Designing an antibody Fv against peroxisomal protein 2

The target is peroxisomal protein 2 from Schizosaccharomyces pombe: MTHNTMLQRFNGLLEPTHLYIVSVVAYSACNRPDKISGIAKEAMEHVGPSIYPKLREALVKSSPLVGFPRTINSLREMTTNIPPPFPDEFARAADADIDTGKRGKIYFEKTYGKVTQRVLRSMQSSSLDLANIALDYAYGKVLSFNEVVSPLETSLMIIAALVPQDVNPQLRGHLKGALNHGATKEQVMSARNIALEISKECGIQFKGDIETL

The starting Fv, with each chain numbered sequentially and prefixed H: (heavy) or L: (light) to distinguish it from the unprefixed target, is: VH: EVQLVQSGAEVKKPGSSVKVSCKASGGTFSSYAISWVRQAPGQGLEWMGVIIPIFGTADYAQKFQGRVTITADESTSTAYMELSSLRSEDTAVYYCARDLWFGEDAFDIWGQGTLVTVSS VL: NFMLTQPHSVSESPGKTVTISCTRSSGSIADNYVQWYQQRPGSAPTTVIYEDNQRPSGVPDRFSGSIDSSSNSASLTISGLKTEDEADYYCQSYDSSNHEWVFGGGTKLTVL

The two are predicted to dock like this:
């Protein structure tokens, strides 16, 4: 990292804040928590200390996709190697006063647009409980909370989490869903390509080509 | 590049069954669904059903419910459509098509078609 | 269940513009994406429009798709008509209530 910064390596593909969100989540999904602190230090130098809570929230938001064990290890690398510039807090404390289930449903519907019911049916045909957990927990409590990491940034984070997992059907939905949340085609393809390069560096083996727009 | 190659033409008697295969070459078989569409001579396209190989789940058009079974074998990258209790009006070309199933609505790759003739 | 109704045939001269309609019988045409397929005699169908108005790679930009909610229909428009455009054309949409793909009856395009 000292000889090839993320900014130099991926020059001009994404604005710096988006690049750092995509990068930390992609490495976390690859089970490379050892890469996270170097990226966070670079991000603080180039963007400033205000990016630290964004990277923390991006990693927290990735937990339904990446899994808690990898997310915990990634967050520990940040806190162990970088003193937090601000006190930690319950970012979602105000959610106690709102219907997060409804928020999640609206977010899910915006993500999938006209194919929403077909996607929901596909999850339900696998497990009714999993479909409900995805809507109520993953979308409701986690992904639809956008006060720290925006819907556009969340969509880029999701792409970064999914590329290393070699899950083209889910990735295809979220590539298109990112456009629905305001990302440009260029931003979507940059996030996908950065995550793919990180996955290859980390030795991820893919069954075939990774989806594009 | 994905290609879909179907089994050869068949001649069947009324009351029998037919099983048509659709082998995918190239790409990742588990990352999409396979739909089956038939076309009687001089007629339009008629959707029969779909299989999503990674989940092994199938949906069938109501018209064919109870007569059609669609399956997949991921190890050979092959989908199958079996139509039972054949009648002369089942004479058609049967197509398989790659169905991207969510995130993008398209049957973007089609097999070459399999003619099934039902005659006494 | 809904039906998608297309004219049986349309014809037009080379270089002109043709529009093929696809009318949904119940529910809104805008509720589900519409696709368009081209089928030449003896060949499998190929996609010319997907998701209402998107063109696959390799399909010329003289092919366009649109949705008209007021007439509850989709349209395929082919401008700069060429003789190689002579084919059957099918619209398609998803029935979310019955979990089925629905095809239109097809339209034979003749280029005179």
């Amino acid at each position: 990292m000292t000889h090839n910064t993320m900014l130099q390596r991926f020059n001009g593909l994404l604005e710096p804040t988006h690049l750092y969100i995509v990068s930390v989540v992609a490495y976390s999904a690859c089970n490379r928590p050892d890469k996270i602190s170097g990226i966070a230090k670079e991000a603080m130098e180039h963007v400033g200390p205000s990016i630290y809570p964004k990277l923390r929230e991006a990693l927290v938001k990735s937990s339904p996709l990446v899994g808690f064990p990898r997310t915990i290890n990634s967050l520990r690398e940040m806190t162990t190697n970088i003193p937090p510039p601000f006190p930690d807090e319950f970012a979602r404390a105000a959610d106690a006063d709102i219907d997060t289930g409804k928020r999640g449903k609206i977010y899910f519907e915006k993500t999938y647009g006209k194919v929403t019911q077909r996607v929901l049916r596909s999850m339900q045909s696998s497990s009714l409980d999993l479909a409900n957990i995805a809507l109520d927990y993953a979308y409701g409590k986690v992904l639809s909370f956008n006060e720290v990491v925006s819907p556009l940034e969340t969509s880029l984070m999701i792409i970064a989490a999914l590329v290393p997992q070699d899950v083209n059907p889910q990735l295809r939905g979220h590539l298109k869903g990112a456009l629905n949340h305001g990302a440009t085609k260029e931003q979507v393809m940059s996030a996908r390509n950065i995550a793919l390069e990180i996955s290859k560096e980390c030795g991820i083996q893919f069954k075939g080509d990774i989806e594009t727009l | 590049e994905v290609q879909l190659v179907q089994s050869g033409a068949e001649v069947k008697k009324p009351g029998s069954s037919v099983k048509v295969s659709c082998k995918a070459s190239g790409g990742t078989f588990s990352s999409y669904a396979i739909s089956w569409v038939r076309q009687a001579p001089g007629q339009g396209l008629e959707w029969m059903g779909v299989i999503i190989p990674i989940f092994g789940t199938a949906d069938y058009a109501q018209k064919f419910q109870g007569r059609v079974t669609i399956t997949a074998d991921e190890s050979t990258s092959t989908a199958y459509m079996e139509l039972s209790s054949l009648r002369s009006e089942d004479t058609a070309v049967y197509y398989c098509a790659r169905d991207l199933w969510f995130g993008e609505d398209a049957f973007d790759i089609w097999g070459q078609g399999t003619l099934v003739t039902v005659s006494s | 269940n809904f039906m998608l109704t297309q004219p049986h045939s349309v014809s037009e001269s080379p270089g002109k513009t043709v529009t093929i309609s696809c009318t949904r019988s119940s529910g809104s045409i805008a509720d589900n994406y519409v696709q368009w397929y081209q089928q030449r005699p003896g060949s499998a169908p190929t996609t010319v429009i997907y998701e209402d108005n998107q063109r696959p790679s390799g399909v010329p930009d003289r092919f366009s798709g649109s949705i008209d909610s007021s007439s509850n229909s989709a349209s395929l428009t082919i401008s700069g008509l060429k003789t190689e455009d002579e084919a059957d054309y099918y619209c398609q949409s998803y029935d979310s209530s019955n979990h089925e793909w629905v095809f239109g009856g097809g339209t034979k395009l003749t280029v005179l």

All structures and binding effects here are predictions from computer-modelled interfaces, and none has been measured.

H:D59 forms a salt bridge with target R121, and L:H99 hydrogen-bonds to the same arginine. What do D to N at position H:59 and H to E at L:99 do to affinity?

They lower predicted affinity, so the starting design remains the reference, the best so far. L:E99 bridges to R121, while H:N59 loses contact. Moving the negative charge between chains seems an unequal trade.

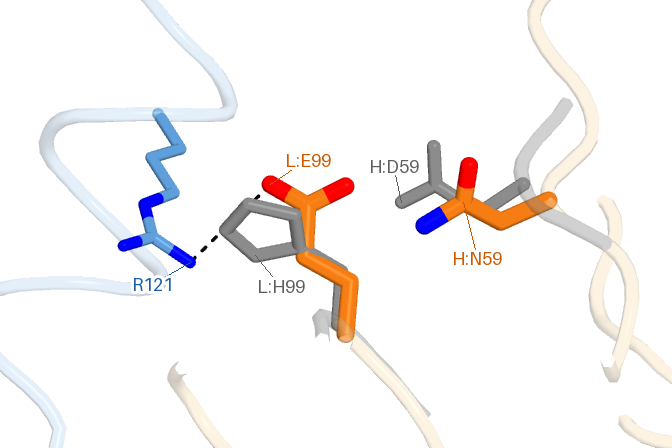
D to N at H:59 and H to E at L:99 are shown with R121, with old side chains gray, new ones orange and target residues blue. Dashes in these pictures mark polar contacts in a single prediction; the description keeps to bonds found in a majority of the models.

L:S96 only grazes Q117. Does S to Y at position L:96, with D to N at H:59, improve recognition of the target?

No, predicted recognition worsens greatly. The mutant cannot be placed reliably on the target, so contacts offer no explanation.

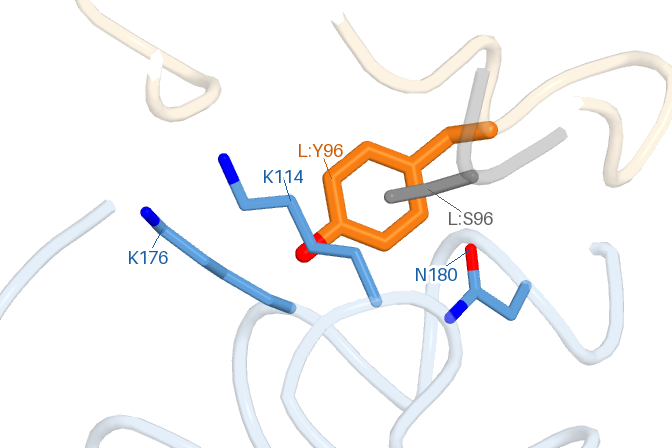
S to Y at L:96 is shown with K114, K176 and N180, with the old binder overlaid on the new pose.

H:T57 brushes S125, H:G103 lightly touches V115, R172, G173 and K176, and H:D105 bridges to R118. Is there any binding benefit from T to K at position H:57, G to Y at H:103 and D to K at H:105?

None: the set is a predicted liability. H:K57 rests against S125 and H:Y103 against R172 and K176, but H:K105 loses the bridge. Reversing a charge beside R118 is a plausible cause, though it is not tested alone.

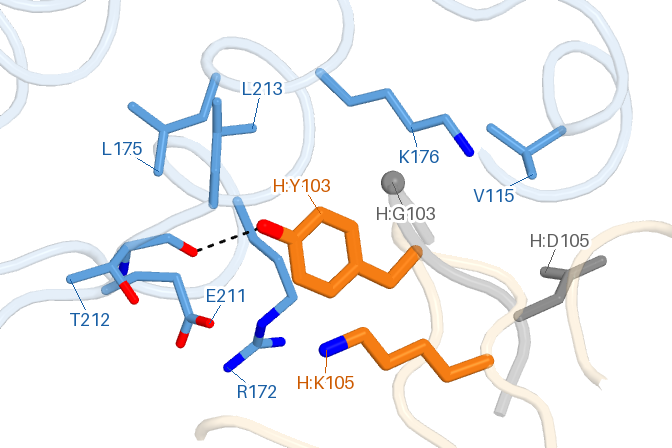
G to Y at H:103 and D to K at H:105 are shown with V115, R172, K176 and T212.

Neither H:A106 nor H:I109 keeps contact with the target. If both become Y, and D to N at position H:59 again removes an acid from R121, what happens to binding?

Predicted binding stays about put, and the reference stands. None of the new residues holds the target, although H:F102 now reaches Y112 and H:D105 meets V115. The R121 bridge appears dispensable in this setting.

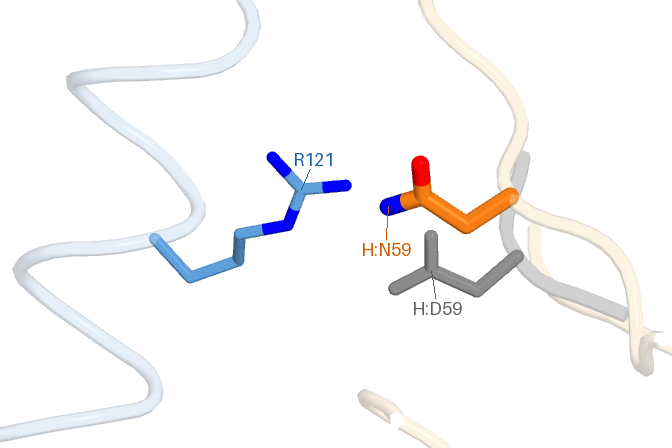
D to N at H:59 is shown with R121.

H:S31 lies against P169 and has a backbone hydrogen bond to R172. How would you characterise S to D at position H:31, together with D to N at H:59, A to Y at H:106 and I to Y at H:109?

It is mildly favourable: predicted binding improves slightly, and all four mutations enter the reference. H:D31 keeps the serine's contacts and also nestles against N168, hydrogen-bonding to it. Only this mutation separates the mutant from the previous one, so a closer fit to N168 probably supplies the small gain.

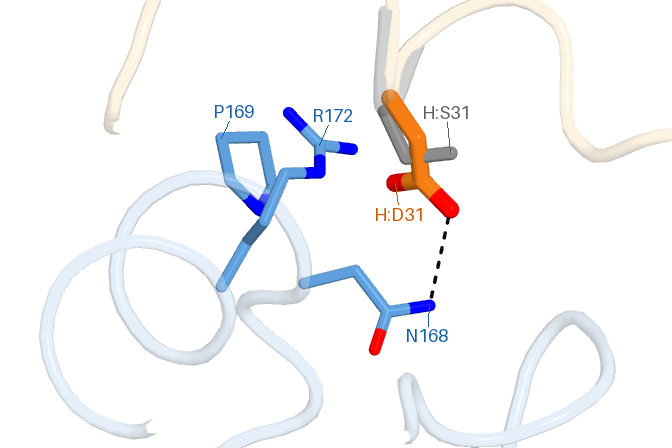
S to D at H:31 is shown with N168, P169 and R172.

L:N32 skims K114, L:S96 now rests on Q117, and L:W101 lies against R118. How does a mutant with N to W at position L:32, S to L at L:96 and W to R at L:101 stack up against the reference?

It falls far behind in predicted binding. No dependable binding geometry emerges, so repulsion between the new arginine and R118 is only a chemical guess.

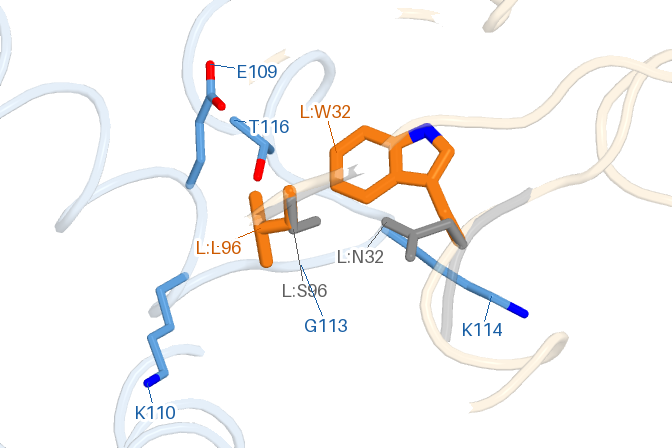
N to W at L:32 and S to L at L:96 are shown with K110, K114 and T116, with the old binder overlaid on the new pose.

H:T28 touches K207, and H:F102 sits among Y112, V119, P169 and Q170. What do T to Y at position H:28 and F to E at H:102 do to affinity?

They lower it in the model. H:Y28 still touches K207, while H:E102 gains hydrogen bonds to Q170 and R172 but loses Y112. Those bonds probably cannot repay the cost of putting a charge in a largely nonpolar patch.

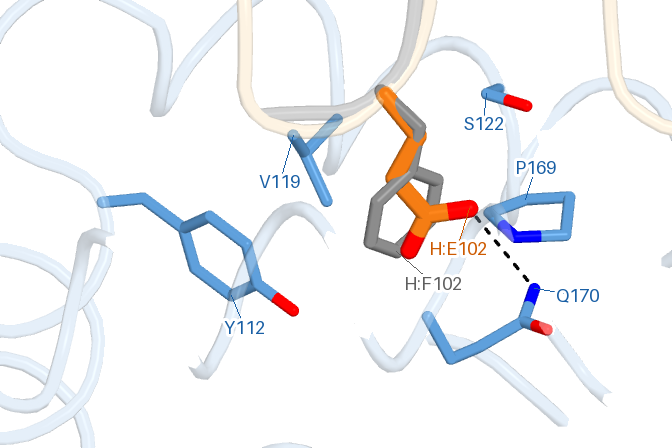
F to E at H:102 is shown with Y112, V119, P169 and Q170.

H:T28 lies on K207, H:L100 has a backbone hydrogen bond to R172, and H:E104 leans on R172 and K176. Do T to R at position H:28, L to E at H:100 and E to Y at H:104 improve recognition?

Yes, predicted recognition improves, and this mutant becomes the reference. H:R28 forms a salt bridge with D166, touches G208 and hydrogen-bonds to the D209 backbone. H:Y104 lies along K176. These contacts may outweigh the awkward placement of H:E100 near the like charge of E211.

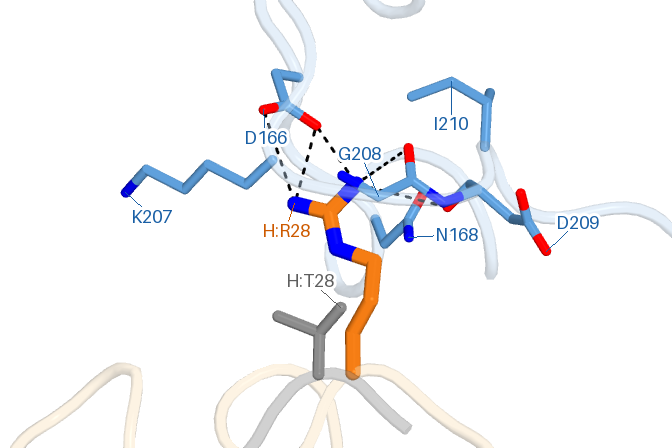
T to R at H:28 is shown with D166, K207, G208 and D209.

With H:R28 paired to D166 and H:E100 close to R172 and E211, is there any benefit from R to K at position H:28 and E to L at H:100?

The prediction shows little benefit or harm, so the reference stays. H:K28 keeps the D166 bridge but exchanges G208 and D209 for K207. H:L100 touches R172 without bringing a charge near E211. A loss and a gain could be cancelling.

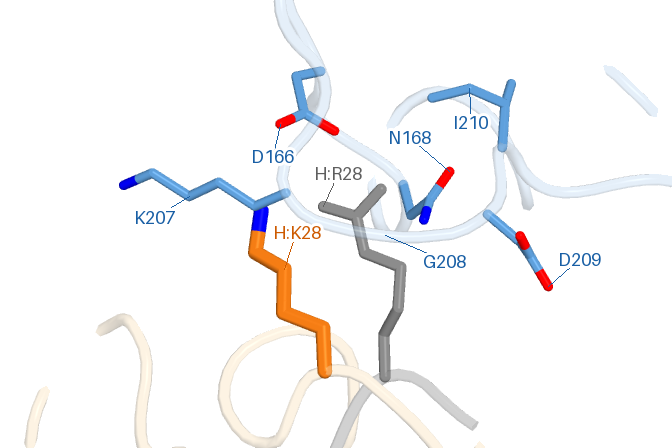
R to K at H:28 is shown with D166, K207, G208 and D209.

Suppose E to L at position H:100 comes alone, replacing the glutamate beside R172 and E211. What happens to binding?

Predicted binding increases, and the leucine is carried forward. It makes only glancing contact with R118 and R172, while H:D99 regains a salt bridge to R118 and H:F102 returns to Y112. Relief of charge repulsion is a likely reason. Since the previous mutant differs only at H:28, arginine appears better there than lysine.

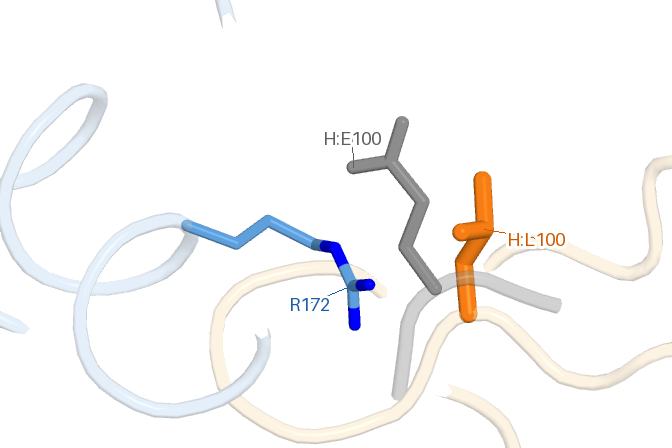
E to L at H:100 is shown with R172.

H:Y104 rests on R172 and K176, and L:H99 hydrogen-bonds to R121. How would you characterise Y to E at position H:104 with H to Y at L:99?

It is unfavourable: modelled binding suffers. H:E104 gains a salt bridge to K176, but H:G103 and H:W101 lose backbone hydrogen bonds, and L:Y99 touches R121 without bonding to it. The lost bonds may matter more than the new bridge, and either mutation could be responsible.

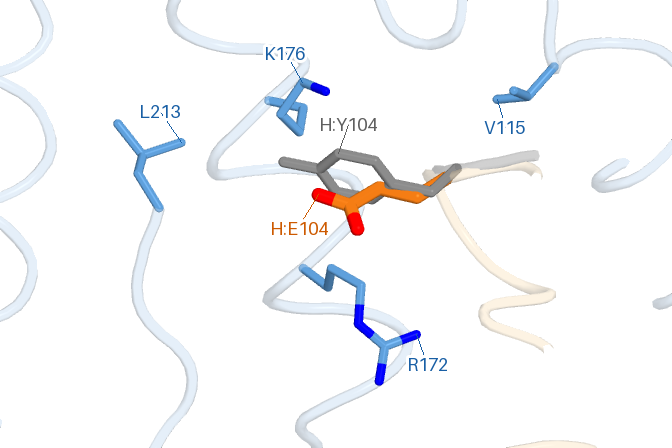
Y to E at H:104 is shown with V115, R172, K176 and L213.

H:F55 presses against S122, while H:W101 contacts P169 and has a backbone hydrogen bond to R172. How does a mutant with F to S at position H:55 and W to Y at H:101 compare with the reference?

It comes out ahead in predicted binding, and both mutations are kept. H:S55 scarcely reaches S126, and H:Y101 preserves the tryptophan's contacts. Nearby, H:F102 gains M123 and H:Y104 adds a backbone hydrogen bond to R118. The smaller side chains may together let the CDR-H3 loop settle more snugly.

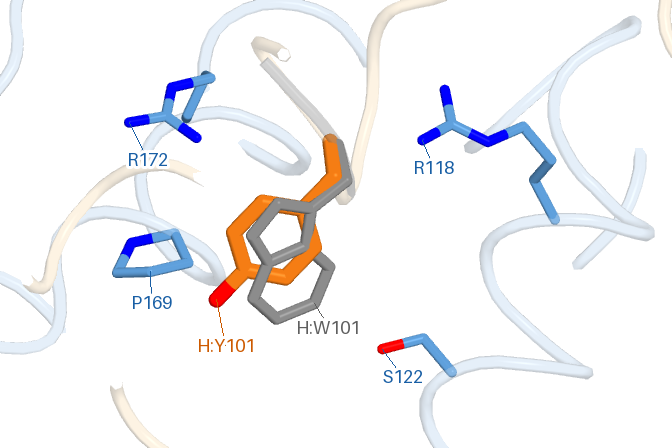
W to Y at H:101 is shown with R118, S122, P169 and R172.

H:S55 brushes S126, H:Y101 lies on P169, and H:G103 has a backbone hydrogen bond to K176. What do S to F at position H:55, Y to W at H:101 and G to S at H:103 do to affinity?

They lower predicted affinity sharply. H:S103 adds contacts with R172 and G173, and both restored rings meet S122, but H:F102 loses M123 and Q170, and H:D99 loses its R118 bridge. The drop seems larger than undoing the previous gain would explain, suggesting that the loop needs glycine's small size or flexibility.

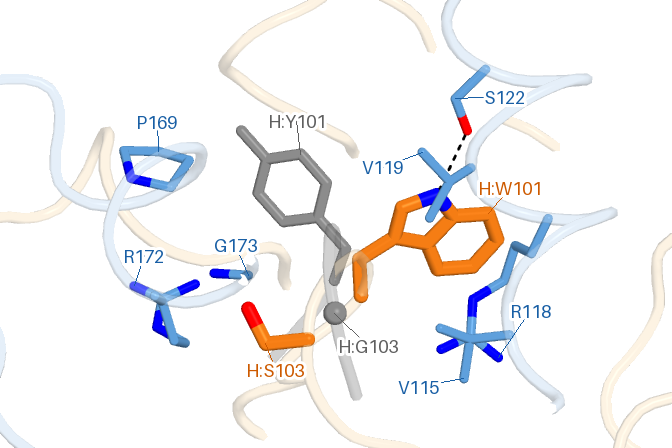
G to S at H:103 and Y to W at H:101 are shown with R118, S122, R172 and G173.

H:S55 and H:Y101 still sit by S126 and P169, and H:Y104 engages R118, R172 and K176. Do S to L at position H:55, Y to W at H:101 and Y to E at H:104 improve recognition?

No, predicted recognition worsens. H:L55 makes only faint contacts, H:W101 lacks the bond to R172, and H:E104 retains only R172. H:F102 again loses M123, and H:G103 loses its bond to K176. The loop probably sits less well, though no single mutation can be blamed.

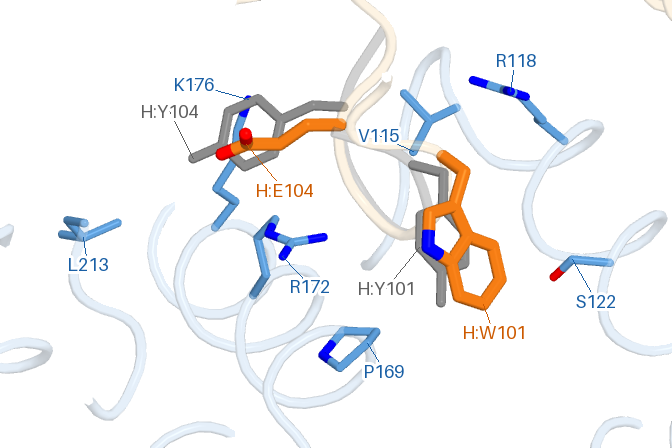
Y to E at H:104 and Y to W at H:101 are shown with R118, S122, P169, R172 and K176.

The best design overall carries H:R28, H:D31, H:S55, H:N59, H:Y101, H:Y104, H:Y106 and H:Y109, and is predicted to bind far better than the start, with a confidently modelled interface: VH: EVQLVQSGAEVKKPGSSVKVSCKASGGRFSDYAISWVRQAPGQGLEWMGVIIPISGTANYAQKFQGRVTITADESTSTAYMELSSLRSEDTAVYYCARDLYFGYDYFDYWGQGTLVTVSS VL: NFMLTQPHSVSESPGKTVTISCTRSSGSIADNYVQWYQQRPGSAPTTVIYEDNQRPSGVPDRFSGSIDSSSNSASLTISGLKTEDEADYYCQSYDSSNHEWVFGGGTKLTVL

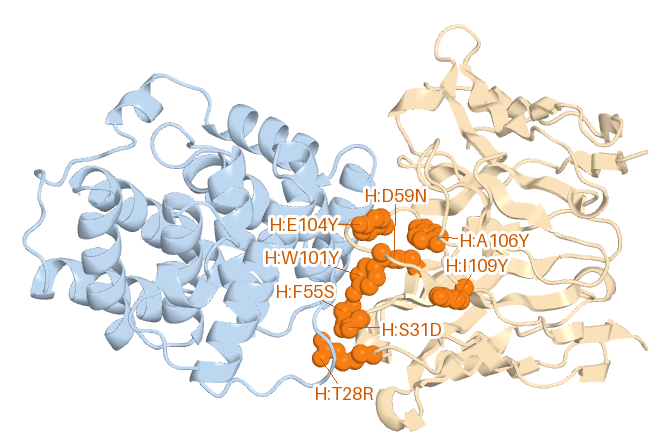
The final complex shows the target in pale blue and the binder in pale orange, with side chains that differ from the start as orange spheres.

The predictions favour a binder centred on CDR-H3, with a hydrophobic ring at H:102 among Y112, V119, M123, P169 and Q170. Around it, they prefer uncharged leucine at H:100, glycine at H:103, tyrosine at H:104 along R172 and K176, and tyrosine at H:101 paired with a small residue at H:55. Apart from the leucine, these preferences are inferred from combined mutations. In CDR-H1, arginine at H:28 suits D166, and aspartate at H:31 helps slightly beside N168.

The site is rich in basic residues, and the favoured design meets them with well-placed acids: H:D99 and H:D105 at R118, L:E51 at K176, and L:D52 at K114. Light-chain rings add support, with L:Y33 against K114 and V115, and L:Y94 and L:W101 against R118. Extra negative charge is no general remedy, however. The predictions argue against glutamate at H:100 and, less directly, against glutamate at H:102 or H:104, positive charge at H:105 or L:101, bulk at L:96, and glutamate or tyrosine in place of L:H99.